# Reading a nanobody interface, swap by swap

The target is a putative transcriptional regulator from Enterobacterales, possibly one domain of it.

Target sequence: MVPKRLKAAREAAGLSQEKLAELVGIEGVSLNSRLSNYEVGRNTPSFDFIVRIAKALDYPESYFYTIDDDVAEAILQFHRHKNNAVLNPFYDAQDDARKYKTSLDEAKKMVERLLEFINKSTG

Starting nanobody, numbered sequentially along the chain: QVQLVESGGGLVQAGDSLRLSCAASGRLSDFHLMGWFRQAPGKERERVASIYGSSGDTDYADSVKGRFTISRDNAKRTLYLQMNTLKPEDTAVYYCAALRRGSGEYWGQGTQVTVSS

All structures and effects here are computed, by comparing predicted interfaces, and none is measured.

## Mutant 1

What do Asp59Met in CDR2 and Leu99Trp in CDR3 do to the starting design?

Prediction: Binding is greatly reduced. Asp59 only grazes the target's Arg52, while Leu99 packs against the target's Leu15. The mutant cannot be placed reliably on the target. Tryptophan may be too bulky, but either swap could be responsible.

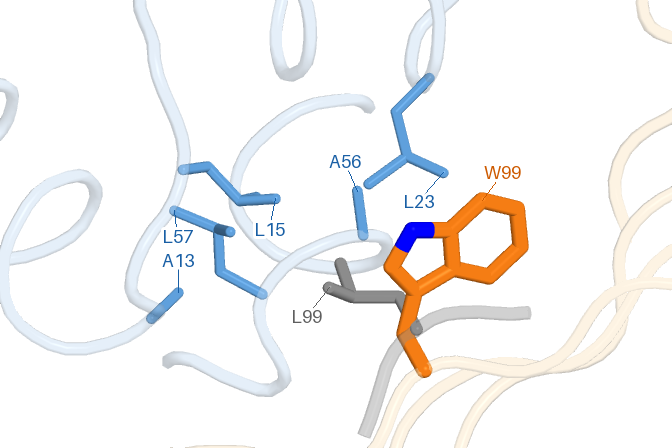
Leu99Trp near target Leu15, Leu23 and Ala56, with the old side chain gray, the new one orange and target residues blue. Each close-up shows one of several predicted models, with close polar atoms joined by dashes; only those that persist from model to model count as bonds in the text.

## Mutant 2

How does Leu33Val, in CDR1, compare with the start?

Prediction: The swap is computed to be strongly unfavorable. Leu33 rests on Leu23 and Ala56, nonpolar helix residues of the target. With valine, no dependable binding position emerges, perhaps because the shorter side chain cannot span them.

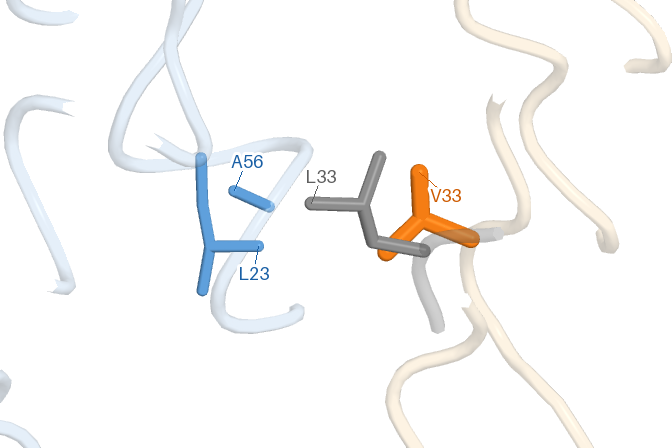
Leu33Val beside target Leu23 and Ala56.

## Mutant 3

What follows from pairing Ser50Arg in CDR2 with Arg101Tyr in CDR3?

Prediction: Binding falls far below that of the start. Ser50 brushes the target's Leu23, and Arg101 forms a salt bridge with the target's Asp58. The mutant's placement is uncertain. A bulky charge beside leucine and the loss of that bridge are both plausible causes.

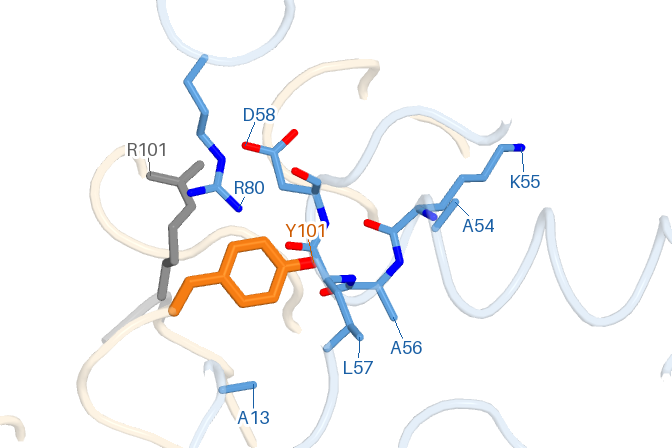
Arg101Tyr, laid onto the earlier design's pose, near target Asp58 and Arg80.

## Mutant 4

What about Ala97Ile, at the base of CDR3?

Prediction: Binding is reduced. Ala97 has no consistent contact with the target, yet the isoleucine mutant finds no clear docking position. The contacts do not explain this, though space may be tight. The start remains the running best.

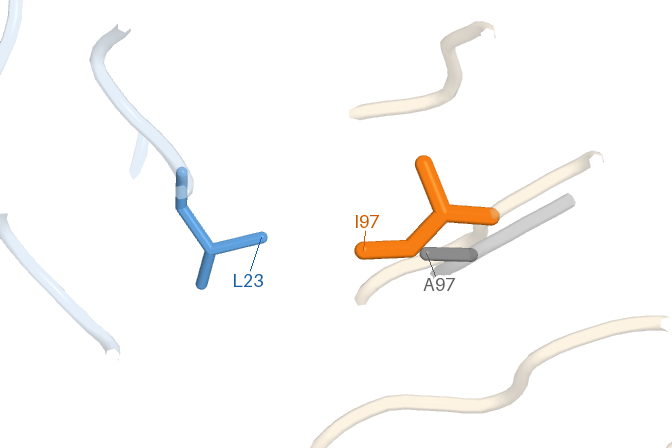
Ala97Ile with target Leu23.

## Mutant 5

Does Leu99Met make a difference?

Prediction: Binding is essentially unchanged. Methionine, flexible and similar in size, packs on the target's Leu15 as leucine does. Meanwhile the binder's Glu105 trades its contact with Leu15 for a salt bridge to the target's Lys19. Leucine is retained.

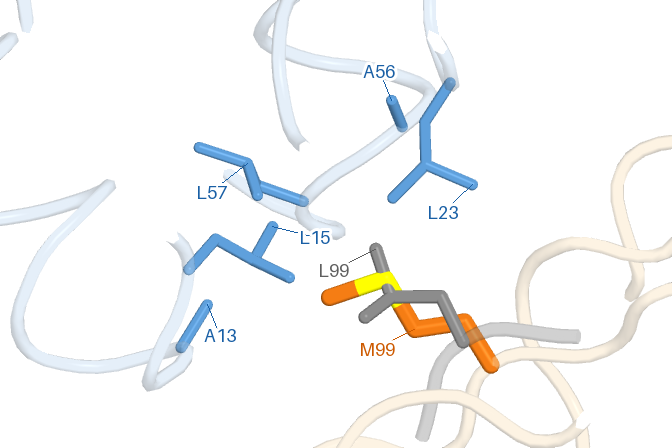
Leu99Met near target Leu15 and Leu23.

## Mutant 6

What is the effect of Asp57Gln in CDR2?

Prediction: This swap is computed to be unfavorable. Asp57 forms a salt bridge with the target's Lys55, whereas neutral glutamine hardly reaches that lysine. The charge pair probably helps hold CDR2 against the target, and aspartate stays.

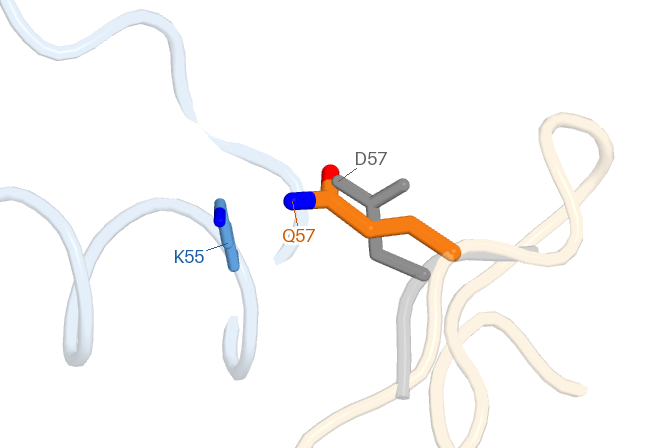
Asp57Gln beside target Lys55.

## Mutant 7

How does the design respond to Leu33Phe?

Prediction: Binding is improved, making this mutant the running best. Phenylalanine keeps leucine's partners on the target, Leu23 and Ala56. The binder's Leu99 now also reaches Leu23, although its Phe37 loses touch with the target's Glu22. Taken with the valine result, this suggests a nonpolar patch that rewards fuller coverage.

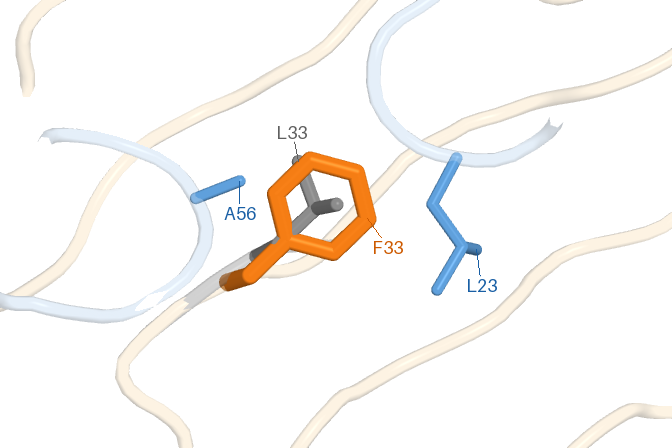
Leu33Phe beside target Leu23 and Ala56.

## Mutant 8

With Phe33 in place, what does Leu99Ile do?

Prediction: Binding is reduced. Leucine packs on both Leu15 and Leu23 of the target, but isoleucine, which branches closer to the backbone, keeps only Leu23. The binder's Gly104 gains a backbone hydrogen bond with the target's Ala13, apparently too little to offset losing Leu15. The running best keeps leucine.

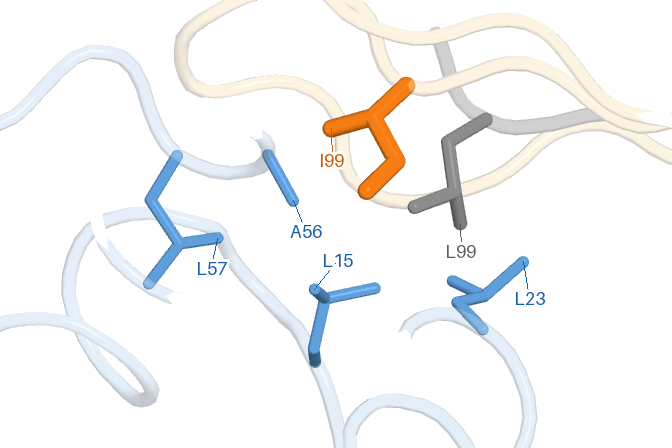
Leu99Ile near target Leu15 and Leu23.

## Mutant 9

What happens when His32Thr in CDR1 and Gly53Ile in CDR2 join Phe33?

Prediction: The pair is computed to be favorable, and both swaps enter the running best. Like histidine, Thr32 hydrogen-bonds to the backbone of the target's Ala56 and packs on its Leu57 and Asp58. Neither glycine nor isoleucine at position 53 makes a lasting target contact.

Elsewhere, the binder's Phe37 regains target Glu22, Gly104 makes a backbone hydrogen bond to target Ala13, and Leu99 lets go of target Leu23. The loops may settle differently, but neither swap can be credited alone.

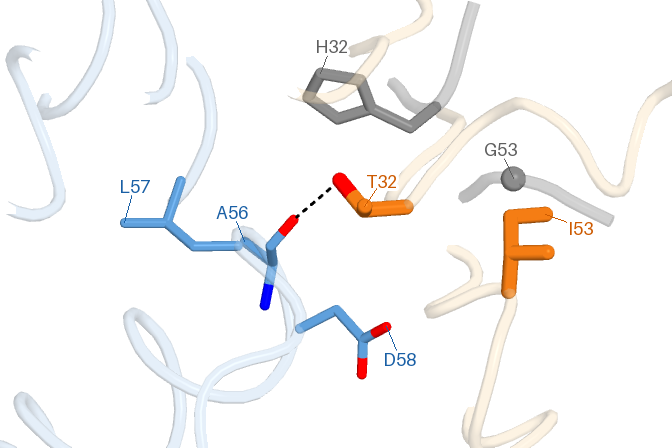
His32Thr and Gly53Ile, with target Ala56, Leu57 and Asp58.

## Mutant 10

Does Glu105Asp, in CDR3, alter the running best?

Prediction: Binding stays about level. Both acids pack on the target's Leu15 and Lys19, and aspartate adds a salt bridge with Lys19. As in mutant 5, that bridge brings no net gain, possibly because water competes for the charges. Glutamate stays.

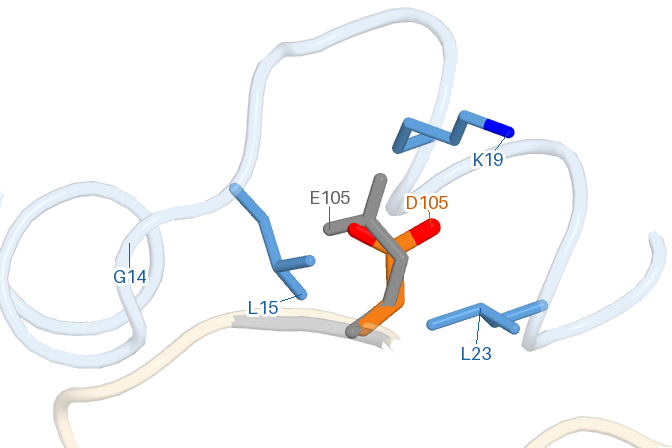
Glu105Asp beside target Leu15 and Lys19.

## Mutant 11

What comes of Thr32Leu?

Prediction: Binding is sharply reduced. Leucine still touches the target's Leu57 but gives up both Asp58 and the hydrogen bond to Ala56. A new backbone bond between binder Gly102 and target Ala12 does not compensate. Histidine and threonine can each donate a side-chain hydrogen bond and leucine cannot, which likely matters here.

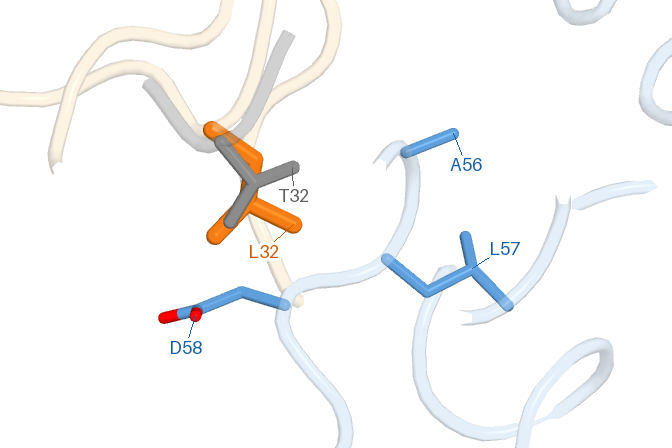
Thr32Leu beside target Ala56, Leu57 and Asp58.

## Mutant 12

How do Phe33Trp and Arg101Glu fare together?

Prediction: The combination is computed to be highly unfavorable. Trp33 still packs on the target's Leu23 and Ala56. Reversing the charge at position 101 replaces the salt bridge to target Asp58 with one to target Arg80, previously a like-charged neighbor. Binder Gly102 gains its backbone bond to target Ala12, while binder Trp107 loses target Leu23.

Asp58 may be the more valuable partner, or tryptophan may overfill its site. This mutant cannot separate the two.

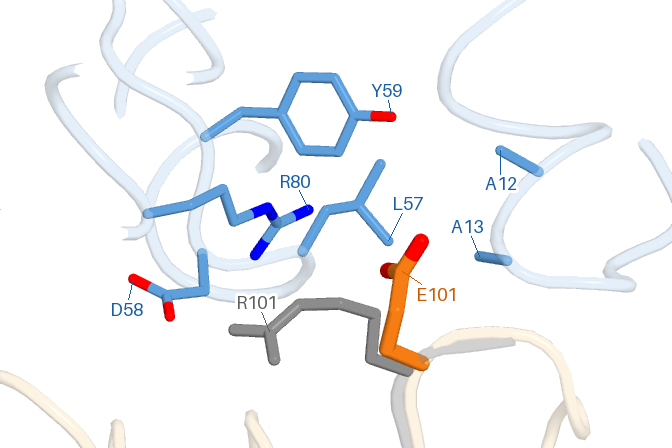
Arg101Glu with target Asp58 and Arg80.

## Mutant 13

What does Ser103Thr change in CDR3?

Prediction: Binding is effectively the same. Serine and threonine both just skim the target's Ala13, so the added methyl group seems to have little to press against. The bond between binder Gly102 and target Ala12 appears again, without a net benefit. Serine stays.

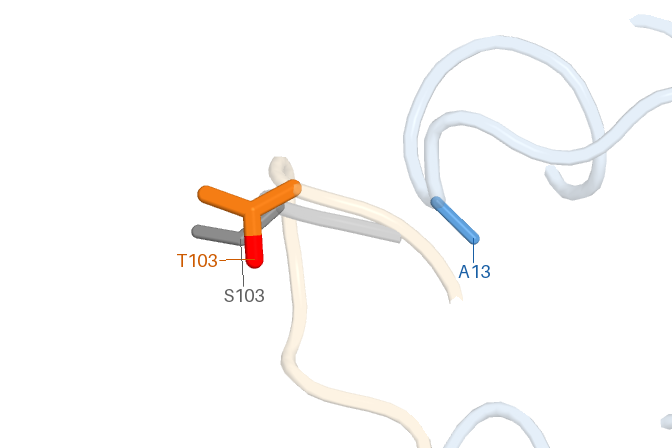
Ser103Thr near target Ala13.

## Mutant 14

What results from Ser29His in CDR1 together with Ala97Trp?

Prediction: Binding drops steeply. In the running best, Ser29 has no regular target partner and Ala97 lightly touches the target's Leu23. The mutant yields no trustworthy arrangement of the complex. Crowding at position 97 would also fit mutant 4, but His29 may contribute.

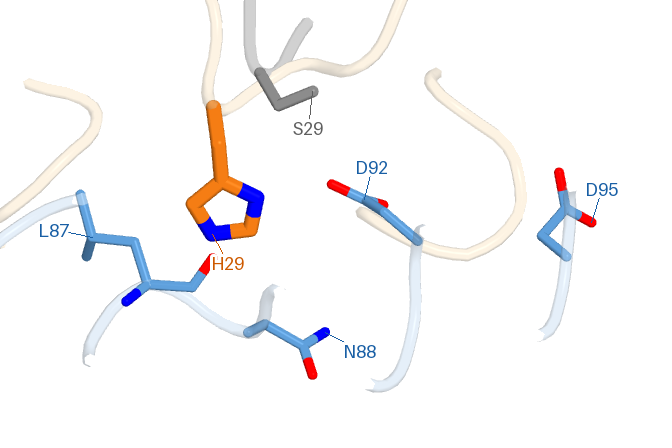
Ser29His with target Leu87, Asn88, Asp92 and Asp95.

## Mutant 15

How does CDR2 respond to Tyr52Leu and Asp57Ile?

Prediction: These swaps are computed to be very unfavorable. Tyr52 lies against the target's Lys55 and Ala56, and Asp57 pairs with that same lysine. Without the ring and the charge, the nanobody's position is unresolved. Losing the acid probably contributes, as mutant 6 suggests, while tyrosine's share is unknown.

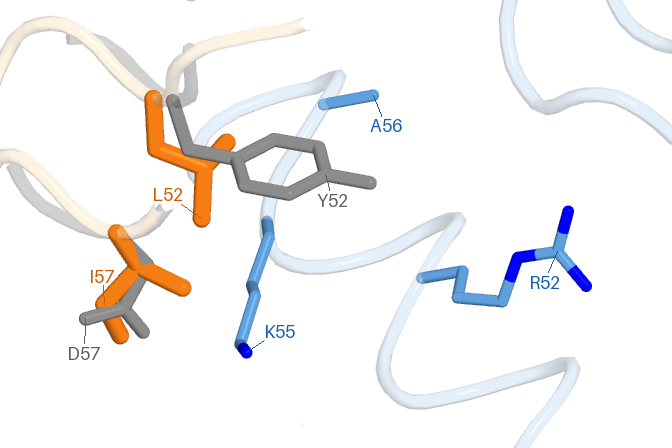
Tyr52Leu and Asp57Ile, laid onto the earlier design's pose, near target Arg52, Lys55 and Ala56.

## Mutant 16

What does Leu99Ile do in a design carrying Thr32, Phe33 and Ile53?

Prediction: Binding is improved, and this mutant becomes the running best. Here leucine packs only on the target's Leu15, while isoleucine reaches both Leu15 and Leu23. The binder's Arg101 no longer sits close to the like-charged target Arg80, and its Phe37 loses target Glu22.

The same swap was unfavorable in mutant 8, before positions 32 and 53 changed. In each comparison, the side chain touching both target leucines comes out ahead, so the fit seems to depend on the surrounding loops.

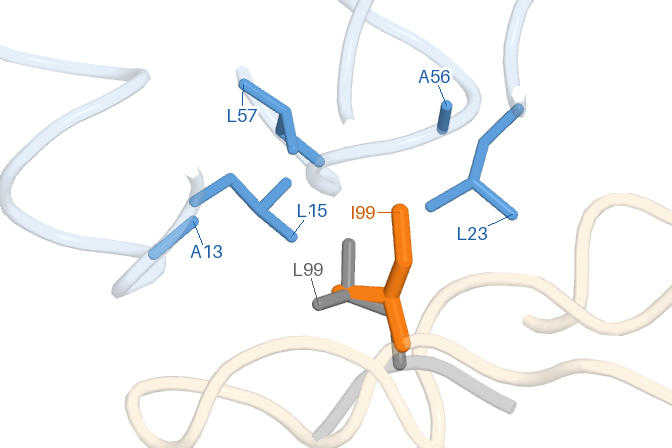
Leu99Ile with target Leu15, Leu23 and Ala56.

## The overall best design

Mutant 16 is the best overall, carrying His32Thr, Leu33Phe, Gly53Ile and Leu99Ile. Its interface is confidently modelled, and its predicted binding is greatly improved over the start.

Final sequence: QVQLVESGGGLVQAGDSLRLSCAASGRLSDFTFMGWFRQAPGKERERVASIYISSGDTDYADSVKGRFTISRDNAKRTLYLQMNTLKPEDTAVYYCAAIRRGSGEYWGQGTQVTVSS

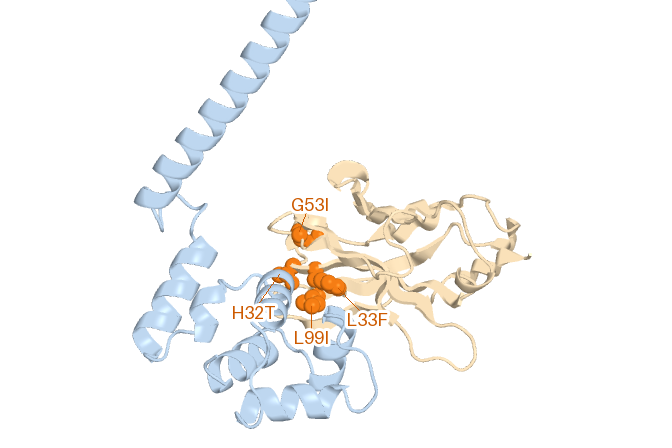
The whole final complex, with the target pale blue, the binder pale orange and side chains that differ from the start as orange spheres.

## What this target wants from a binder

The predictions favor close coverage of the target's nonpolar Leu15, Leu23 and Ala56. Phenylalanine suits binder position 33, and position 99 does best with a medium-sized hydrophobic side chain that reaches both leucines. The framework's Phe37 and Trp107 also pack on Leu23, and Tyr52 covers the target's Arg52, Lys55 and Ala56.

Around that patch, the predictions favor specific polar partners: a hydrogen-bond donor at binder position 32 for the backbone of target Ala56, and an acid at 57 for target Lys55. Arginine at 101, paired with target Asp58, also looks worth keeping, although it was only replaced alongside other swaps. In the final model, binder Ser54 also hydrogen-bonds to Asp58, and binder Arg45 pairs with target Glu22.

The predictions argue against shrinking binder position 33, enlarging Ala97, putting a purely nonpolar residue at 32 or neutralizing Asp57. Conservative swaps at 103 and 105 make little computed difference, and the choice at 99 is worth retesting whenever the neighboring loops change.